Substitutions in a nanobody against a Roadblock/LAMTOR2 domain

The target is a Roadblock/LAMTOR2 domain-containing protein from Parachela.

Target sequence: MAEELKRSIQEVMKATPGVRGVVIGDRDGVPILRVHDETVPETAFRPGFLSSVGFATDQASKLGHGKARHIISIHERHQMIHFQMDPLILTVIADADANTGILLSLDKELSDVMEAVRIAVQ

Starting nanobody, numbered sequentially along its chain: QVQLVESGGGLVQAGGSLRLSCAASGFTRTTRSSYWYRQAPGKEREWVAAIYDNDQSTEYADSVKGRFTISRDNAKNTVYLQMNSLKPEDTAVYYCYVYDWPTYWGQGTQVTVSA

In silico complex, binder last:
């Protein structure tokens, strides 16, 4: 099961230019699955960071524009998209210059993977 | 078959210390990151500490930094959480978690800190 899911993630990454990693976790910062190359900093997988994303999403949802659906951060070397797929968070880590618009489709491309993980952690 | 067994919980007065253990069987712990989480009644589960497989580095939640220390004994296939200067707010069931799929959790060990 885990190897099949990781393989599915790898195929989406190969098809999507600039993607360096995919992390699936929950809102408590529990890392469930990760697939990445060596360029992704270890801090991207740490529970303190993952739980901070959940907190940031909650705060962003208080800004009067409805529930935040995802958070995008663009940094010197990488960009990240954190998709809110309750009870899970899908984090995509990519090169800073990757096409953000293409990255925003990855929740759909990975929807079968995310459903399988959601069922397994119930 | 993989098993995680937590032990070392109990009742302690504020300011006291406890050492939790998480003994593993059925896999080699040296290749996997290990984590402690806790859950107080009526509250969401909260990450406490981690020890990472790649460089043996450690990380702590802000609420426990300086008071708790995670460590690993690879020969015994066991991860420890040394908890010092305990506060009533540390009262919770403490869970051991080992990263990989399928995920591995222990059954939990109760820590109760009385004022």
């Amino acid at each position: 099961m885990a190897e099949e899911l990781k393989r599915s993630i790898q195929e989406v990454m190969k098809a999507t230019p600039g993607v360096r990693g995919v992390v699936i976790g929950d809102r408590d910062g529990v890392p469930i699955l990760r697939v990445h190359d060596e360029t992704v900093p270890e801090t991207a997988f740490r529970p303190g960071f993952l739980s901070s994303v959940g907190f940031a999403t909650d705060q962003a949802s208080k800004l009067g524009h409805g529930k935040a659906r995802h958070i995008i951060s663009i940094h010197e070397r990488h960009q990240m998209i954190h998709f809110q797929m309750d009870p899970l968070i899908l984090t995509v880590i990519a090169d800073a210059d990757a096409n953000t618009g293409i990255l925003l489709s990855l929740d759909k491309e990975l929807s079968d993977v995310m459903e399988a993980v959601r069922i397994a952690v119930q | 078959q993989v098993q995680l067994v937590e032990s070392g919980g109990g009742l302690v007065q504020a300011g006291g210390s406890l050492r939790l253990s998480c003994a593993a069987s059925g896999f080699t712990r040296t290749t996997r990151s290990s984590y402690w989480y806790r859950q107080a009644p009526g509250k969401e589960r909260e990450w406490v500490a981690a020890i990472y497989d790649n460089d043996q580095s450690t990380e702590y939640a802000d609420s426990v930094k300086g008071r708790f220390t995670i460590s690993r004994d690879n020969a015994k296939n066991t991860v420890y959480l040394q908890m010092n200067s305990l506060k009533p707010e540390d009262t919770a069931v403490y869970y051991c978690y080992v990263y990989d799929w399928p995920t591995y959790w222990g059954q939990g060990t109760q820590v109760t800190v009385s004022a």

Every structure here is computed, and every verdict on binding comes from those models rather than from measurement.

The first parent is the starting nanobody, which cannot be placed reliably on the target, so its contacts are unknown. Were it to carry Tyr35→Trp in CDR1 and Glu59→Tyr in CDR2, how would it fare?

Prediction: likely worse than the parent. The variant has no dependable placement either, so contacts cannot explain the drop, and neither larger aromatic side chain can be blamed alone. The parent stays.

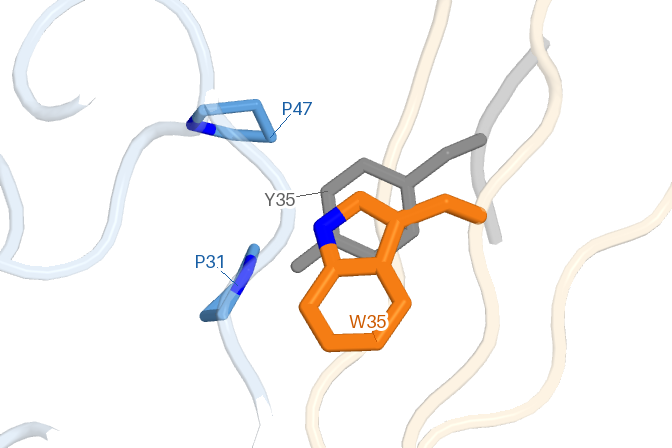
Tyr35→Trp with target Pro31 and Pro47; in the close-ups the old side chain is gray, the new one orange and target residues blue. Only one of the repeated predictions is pictured each time, with dashes for its possible hydrogen bonds; the text counts only contacts that most of the models share.

Starting from the same unplaced parent, would the binder bind better or worse after Glu59→Ile in CDR2 and Trp101→Tyr in CDR3?

Prediction: worse, apparently. One substitution removes a charge and the other shrinks an aromatic ring system, but the binding position remains uncertain and their effects cannot be separated. Both are dropped.

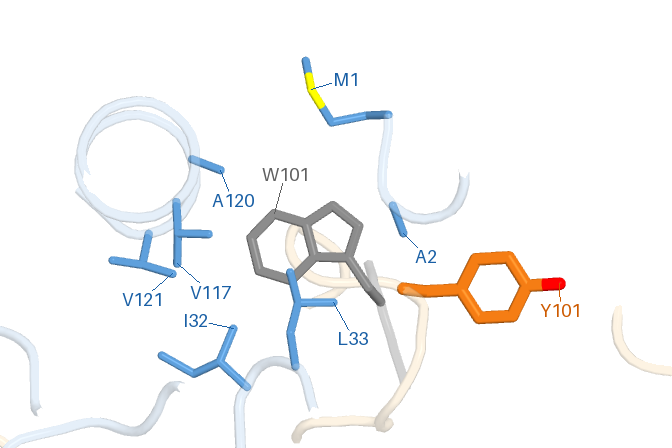
Trp101→Tyr with target Met1, Ala2, Ile32, Leu33, Val117, Ala120 and Val121.

The next variant combines Arg32→Tyr in CDR1, Ser57→Asp in CDR2 and Tyr99→Leu in CDR3, none at a position with known contacts. Does it bind less well than the parent?

Prediction: no, it binds better. The nanobody now settles on the target, with its Leu99 against target Pro31 and the strand residues Ile32 and Arg34. Binder Tyr32 and Asp57 make no consistent contact. A compact hydrophobic side chain may help CDR3 lie along the strand, though no variant isolates its contribution. All three substitutions pass into the new parent.

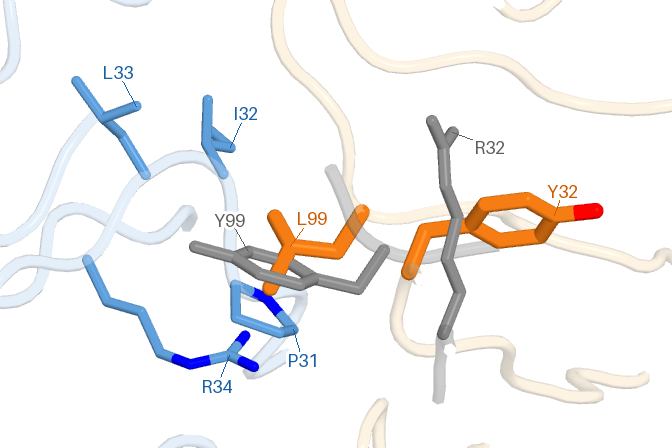
Tyr99→Leu and Arg32→Tyr with target Pro31, Ile32, Leu33 and Arg34.

Binder Arg29, in CDR1, holds its positive charge close to that of Lys6 on a target helix. How does Arg29→Gln alter the way the binder recognises the target?

Prediction: recognition is about the same. The neutral glutamine only grazes target Lys6, while binder Arg45 loses its salt bridges to target Asp26 and Asp28. Relief of repulsion may be offset by that loss, or the repulsion may have mattered little. The parent keeps its arginine.

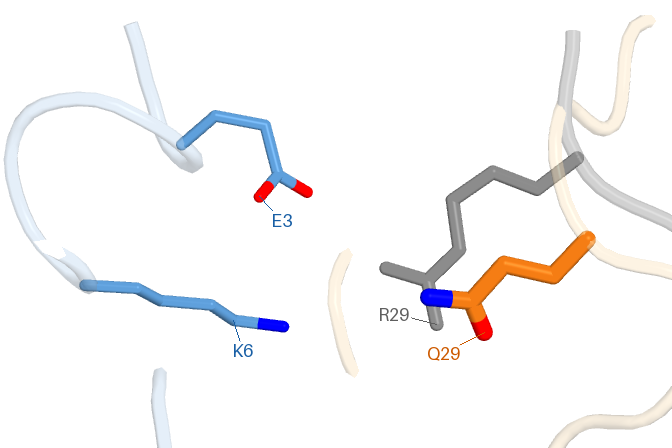
Arg29→Gln with target Glu3 and Lys6.

Binder Tyr97, in CDR3, rests against Val30 in a target loop and hydrogen-bonds to the backbone of target Pro31. Were the binder to carry Tyr97→Glu, how would it fare?

Prediction: likely far worse than the parent. The model no longer places the nanobody with confidence. Glutamate probably fails because it lacks both the ring that covers the valine and the hydroxyl that can donate a hydrogen bond, and it brings a charge to a nonpolar surface. Tyr97 stays.

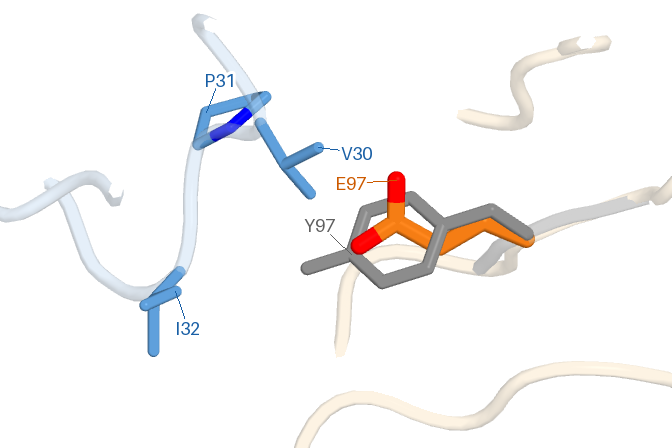
Tyr97→Glu, laid onto the parent's pose, with target Val30, Pro31 and Ile32.

Binder Trp101, in CDR3, lies among target Met1, Ala2, Leu5, Ile32, Leu33, Val117 and Ala120. Would the binder bind better or worse after Trp101→Lys?

Prediction: far worse, with no reliable binding position left. These target residues form a hydrophobic patch that suits a broad indole ring. A thin, charged lysine would cover less of it and be costly to shield from water, which likely explains the drop. Trp101 stays.

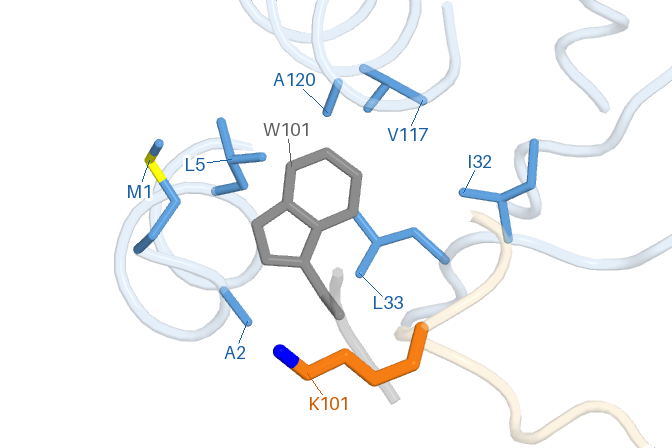
Trp101→Lys, laid onto the parent's pose, with target Met1, Ala2, Leu5, Ile32, Leu33, Val117 and Ala120.

Neither binder Thr28 in CDR1 nor Pro102 in CDR3 touches the target consistently. Does the variant with Thr28→Asp and Pro102→Ile bind less well than the parent?

Prediction: no, it binds better. Binder Ile102 meets target Leu33, while the new aspartate has no lasting partner. Binder Tyr52 now reaches target Arg46, Trp101 reaches target Lys6, and Asp100 forms a backbone hydrogen bond with target Arg34. Binder Arg29 no longer crowds target Lys6, although Ser33 and Tyr97 lose their hydrogen bonds to target Arg34 and Pro31, respectively. Replacing a rigid proline may let CDR3 fit the strand more closely, but the credit cannot be divided. Both substitutions are carried forward.

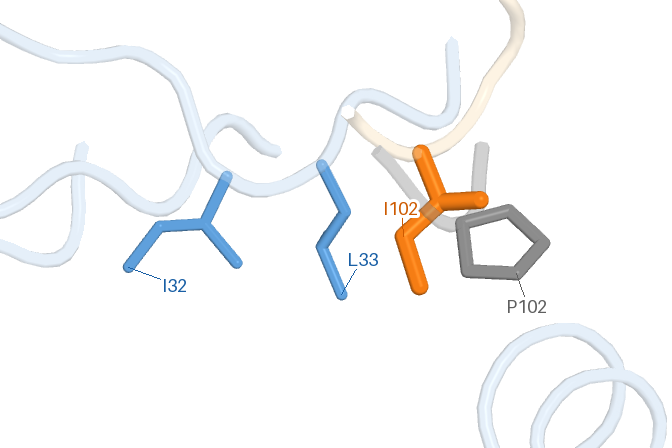
Pro102→Ile, with the earlier binder laid onto the new pose, beside target Ile32 and Leu33.

Binder Glu59, in CDR2, forms a salt bridge with Arg46 in a target loop. How does Glu59→Ala alter recognition?

Prediction: recognition worsens. Alanine makes no regular contact, and binder Arg45 also stops resting against target Asp28. Losing the charge pair is the simplest explanation. The parent keeps Glu59.

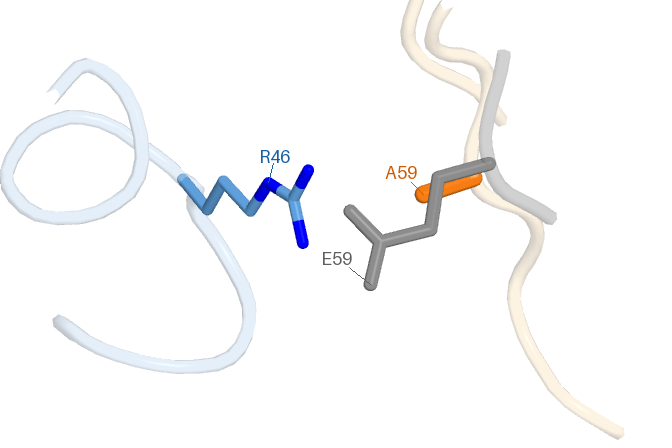
Glu59→Ala with target Arg46.

Binder Asp100, in CDR3, has a backbone hydrogen bond with target Arg34. Were the binder to carry Asp100→Glu, how would it fare?

Prediction: likely on par with the parent. The hydrogen bond survives, though binder Tyr52 loses touch with target Glu42. A bond made through the backbone probably cares little about one extra carbon in an acidic side chain. Asp100 is retained.

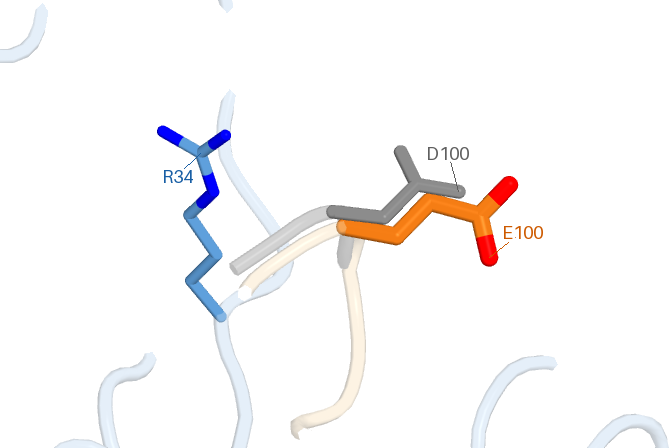
Asp100→Glu with target Arg34.

Binder Tyr35, in CDR1, leans on Pro47 in a target loop. Would the binder bind better or worse after Tyr35→Lys?

Prediction: far worse. The nanobody's placement becomes uncertain. Proline offers a nonpolar ring and nothing to balance a positive charge, so lysine is probably a poor neighbour for it. The parent is unchanged.

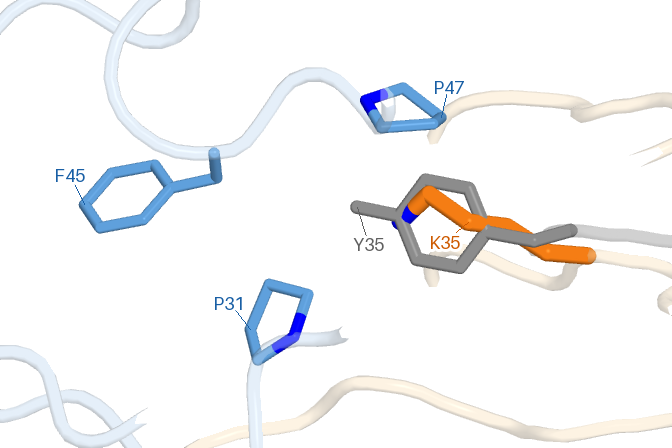
Tyr35→Lys with target Pro31, Phe45 and Pro47.

With binder Tyr35 still against target Pro47, does the Tyr35→Val variant bind less well than the parent?

Prediction: no, it binds better. Valine keeps the proline contact, and binder Ser33 gains a hydrogen bond to target Glu42. Binder Leu99 trades its close fit against target Arg34 for a backbone hydrogen bond to it, while Trp101 leaves target Val35. A small nonpolar side chain may let the surrounding residues settle better. That reading fits the lysine result and, more loosely, the earlier paired variant containing tryptophan. Val35 joins the parent.

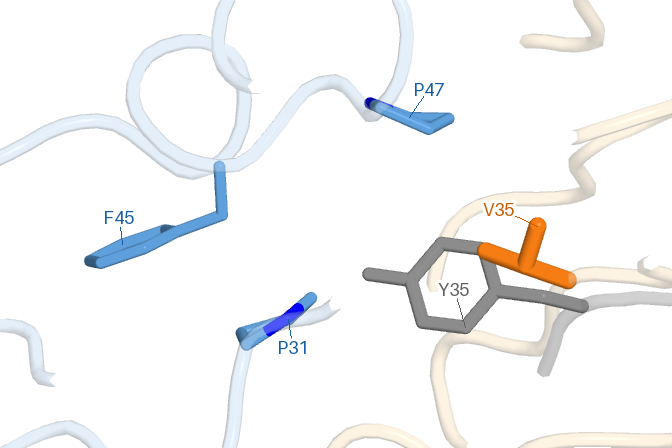
Tyr35→Val with target Pro31, Phe45 and Pro47.

Binder Ser33, in CDR1, hydrogen-bonds to Glu42 on a target helix, and binder Asp100 keeps its backbone bond with target Arg34. How do Ser33→Lys and Asp100→Met together alter recognition?

Prediction: recognition worsens greatly, and the model finds no trustworthy placement. Lysine could in principle pair with the glutamate, but may be too long for the space serine occupies. Methionine removes a negative charge near the target arginine. Either or both could be responsible, and neither is kept.

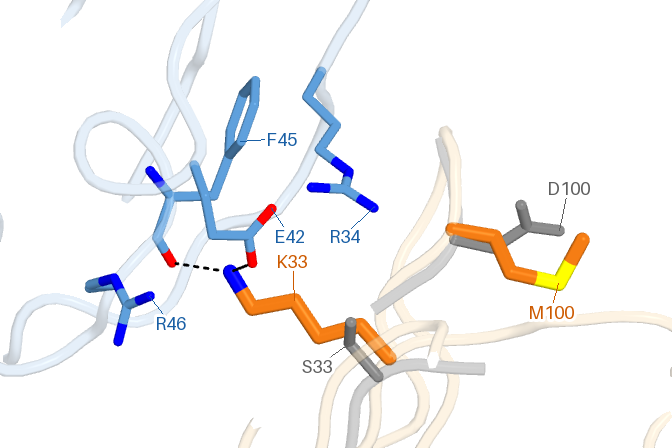
Ser33→Lys and Asp100→Met with target Arg34, Glu42, Phe45 and Arg46.

In the present parent, binder Glu59 lies against target Arg46 as well as forming a salt bridge with it. Were this parent to carry Glu59→Ala, how would it fare?

Prediction: likely worse. Alanine again has no steady partner. The same result in two parents supports the inference that a long acidic side chain is useful here. Glu59 stays.

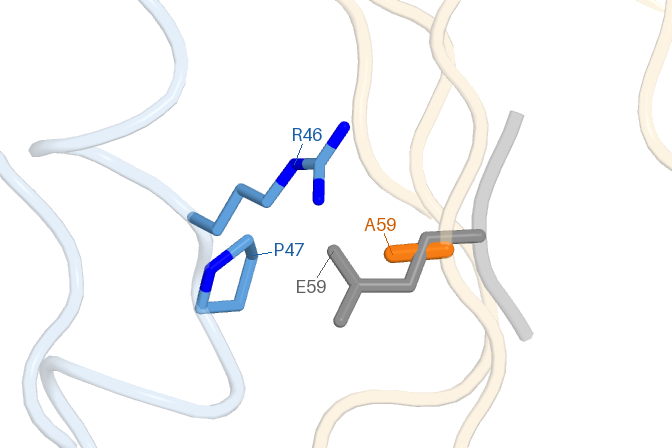
Glu59→Ala with target Arg46 and Pro47.

Binder Asp28 has no consistent target contact, whereas Tyr52, in CDR2, lies across target Glu42 and Arg46. Would the binder bind better or worse after Asp28→Thr and Tyr52→Asn?

Prediction: worse, apparently. Neither new residue holds a contact. Asparagine is probably too small to cover the surface that the tyrosine ring did, although the return to threonine may also contribute. Both substitutions are dropped.

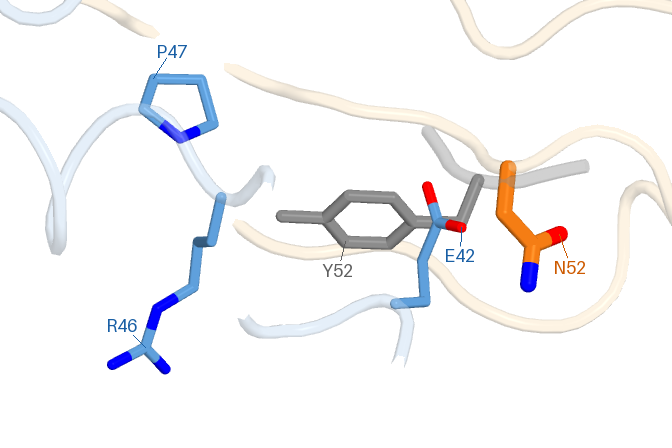
Tyr52→Asn with target Glu42, Arg46 and Pro47.

Binder Trp101 now touches target Ala2, Glu3, Lys6 and Leu33, and its backbone hydrogen-bonds to that of target Arg34. Does the Trp101→Phe variant bind less well than the parent?

Prediction: yes, less well. Phenylalanine keeps the backbone bond and most of the neighbours, exchanging target Glu3 for Leu5 and Val35. The contacts alone do not explain the decline. The larger indole may fill the site better, which would fit the results with lysine and, less directly, tyrosine. Trp101 stays.

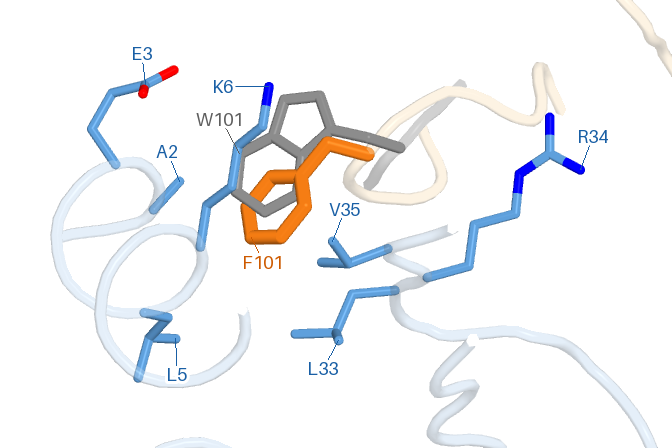
Trp101→Phe with target Ala2, Glu3, Leu5, Lys6, Leu33, Arg34 and Val35.

Binder Asp53, in CDR2, sits close to the like charge of target Glu42. How does Asp53→Met alter recognition?

Prediction: recognition worsens. Methionine removes the charge but only brushes the glutamate. A long hydrophobic side chain may be ill suited to this polar spot, though the contacts give no firm reason. The parent keeps Asp53.

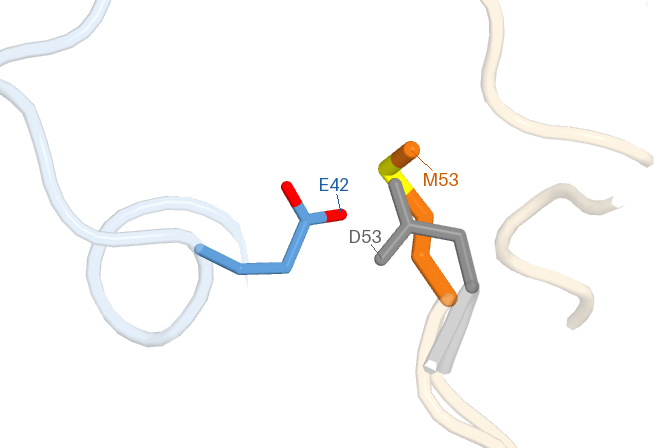
Asp53→Met with target Glu42.

Binder Thr103, in CDR3, rests against target Ile32, shares a backbone-to-backbone hydrogen bond with it, and also hydrogen-bonds to the backbone of target Pro31. Were the binder to carry Thr103→Ser, how would it fare?

Prediction: likely better than the parent. Serine keeps both contacts with target Ile32 and moves its other hydrogen bond to that residue's backbone. Binder Tyr97 regains its bond to target Pro31, Leu99 returns to lie against target Arg34, and Asp53 touches target Glu42, while Arg45 fits less closely against target Asp28. Removing a methyl group while keeping the hydroxyl may allow a better arrangement along the strand. Ser103 is carried forward.

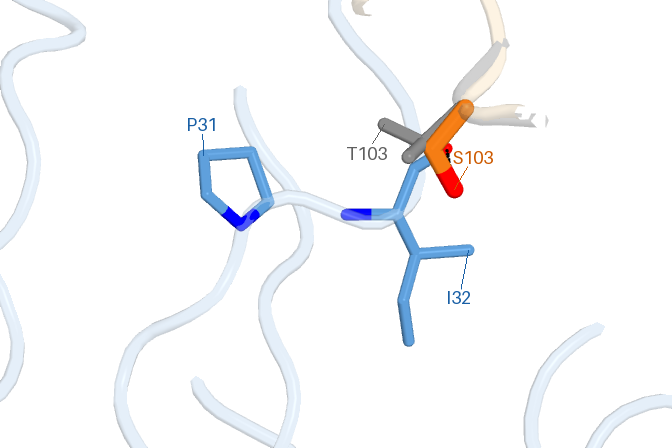
Thr103→Ser with target Pro31 and Ile32.

Binder Asp53 now touches target Glu42, with their negative charges still close. Would the binder bind better or worse after Asp53→Asn?

Prediction: neither, it should be similar. Asparagine is neutral and about the same size, and only skims the glutamate. Taken with the methionine result, this suggests that being small and polar matters more here than avoiding the like charge. Asp53 stays.

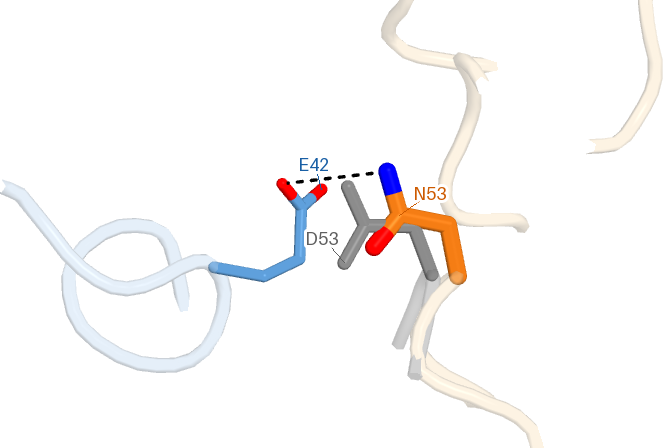
Asp53→Asn with target Glu42.

The best design overall is the parent that acquired Ser103. It carries Thr28→Asp, Arg32→Tyr, Tyr35→Val, Ser57→Asp, Tyr99→Leu, Pro102→Ile and Thr103→Ser. It is predicted to bind far better than the starting nanobody, with moderate confidence in the modelled interface.

Final sequence: QVQLVESGGGLVQAGGSLRLSCAASGFDRTTYSSVWYRQAPGKEREWVAAIYDNDQDTEYADSVKGRFTISRDNAKNTVYLQMNSLKPEDTAVYYCYVLDWISYWGQGTQVTVSA

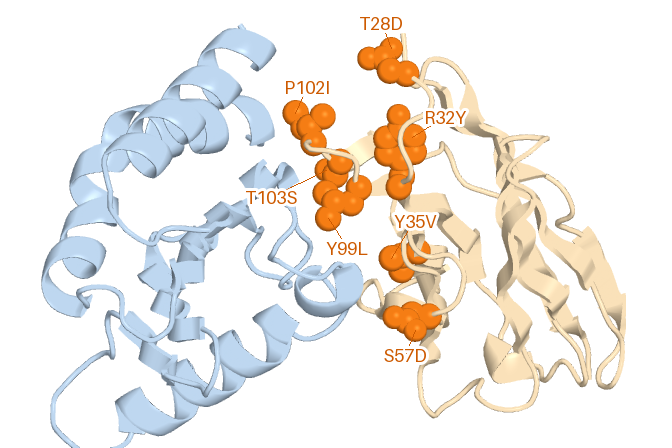
The final complex, with the target pale blue, the binder pale orange and the side chains that differ from the start shown as orange spheres.

The predictions favor a binder whose CDR3 runs along the target strand from Ile32 to Arg34, held by backbone hydrogen bonds at binder positions 99, 100, 101 and 103. Tryptophan is the preferred residue at 101, against target Ala2, Lys6 and Leu33, and serine is preferred over threonine at 103. Either acidic residue serves at 100. Leu99 and Ile102 each arrived in a favorable combination, so their individual worth is less certain. Binder Tyr97 supplies a ring for target Val30 and a hydrogen bond to the backbone of target Pro31. In the binder's framework, Tyr37 and Trp105 also cover that valine, and Arg45 pairs with target Asp26 and Asp28, though these three were never varied.

Around target Pro47, the predictions favor a small hydrophobic residue at binder position 35, alongside Trp47, Ala50 and Tyr52. They also favor keeping binder Glu59 beside target Arg46, the Tyr52 ring across target Glu42 and Arg46, and small polar residues at binder positions 33 and 53 near target Glu42. They weigh most heavily against lysine at 35 or 101, glutamate at 97, and the pairing of Lys33 with Met100. Phenylalanine at 101, alanine at 59 and methionine at 53 are also disfavored, and merely removing a like charge at 29 or 53 brings no predicted gain.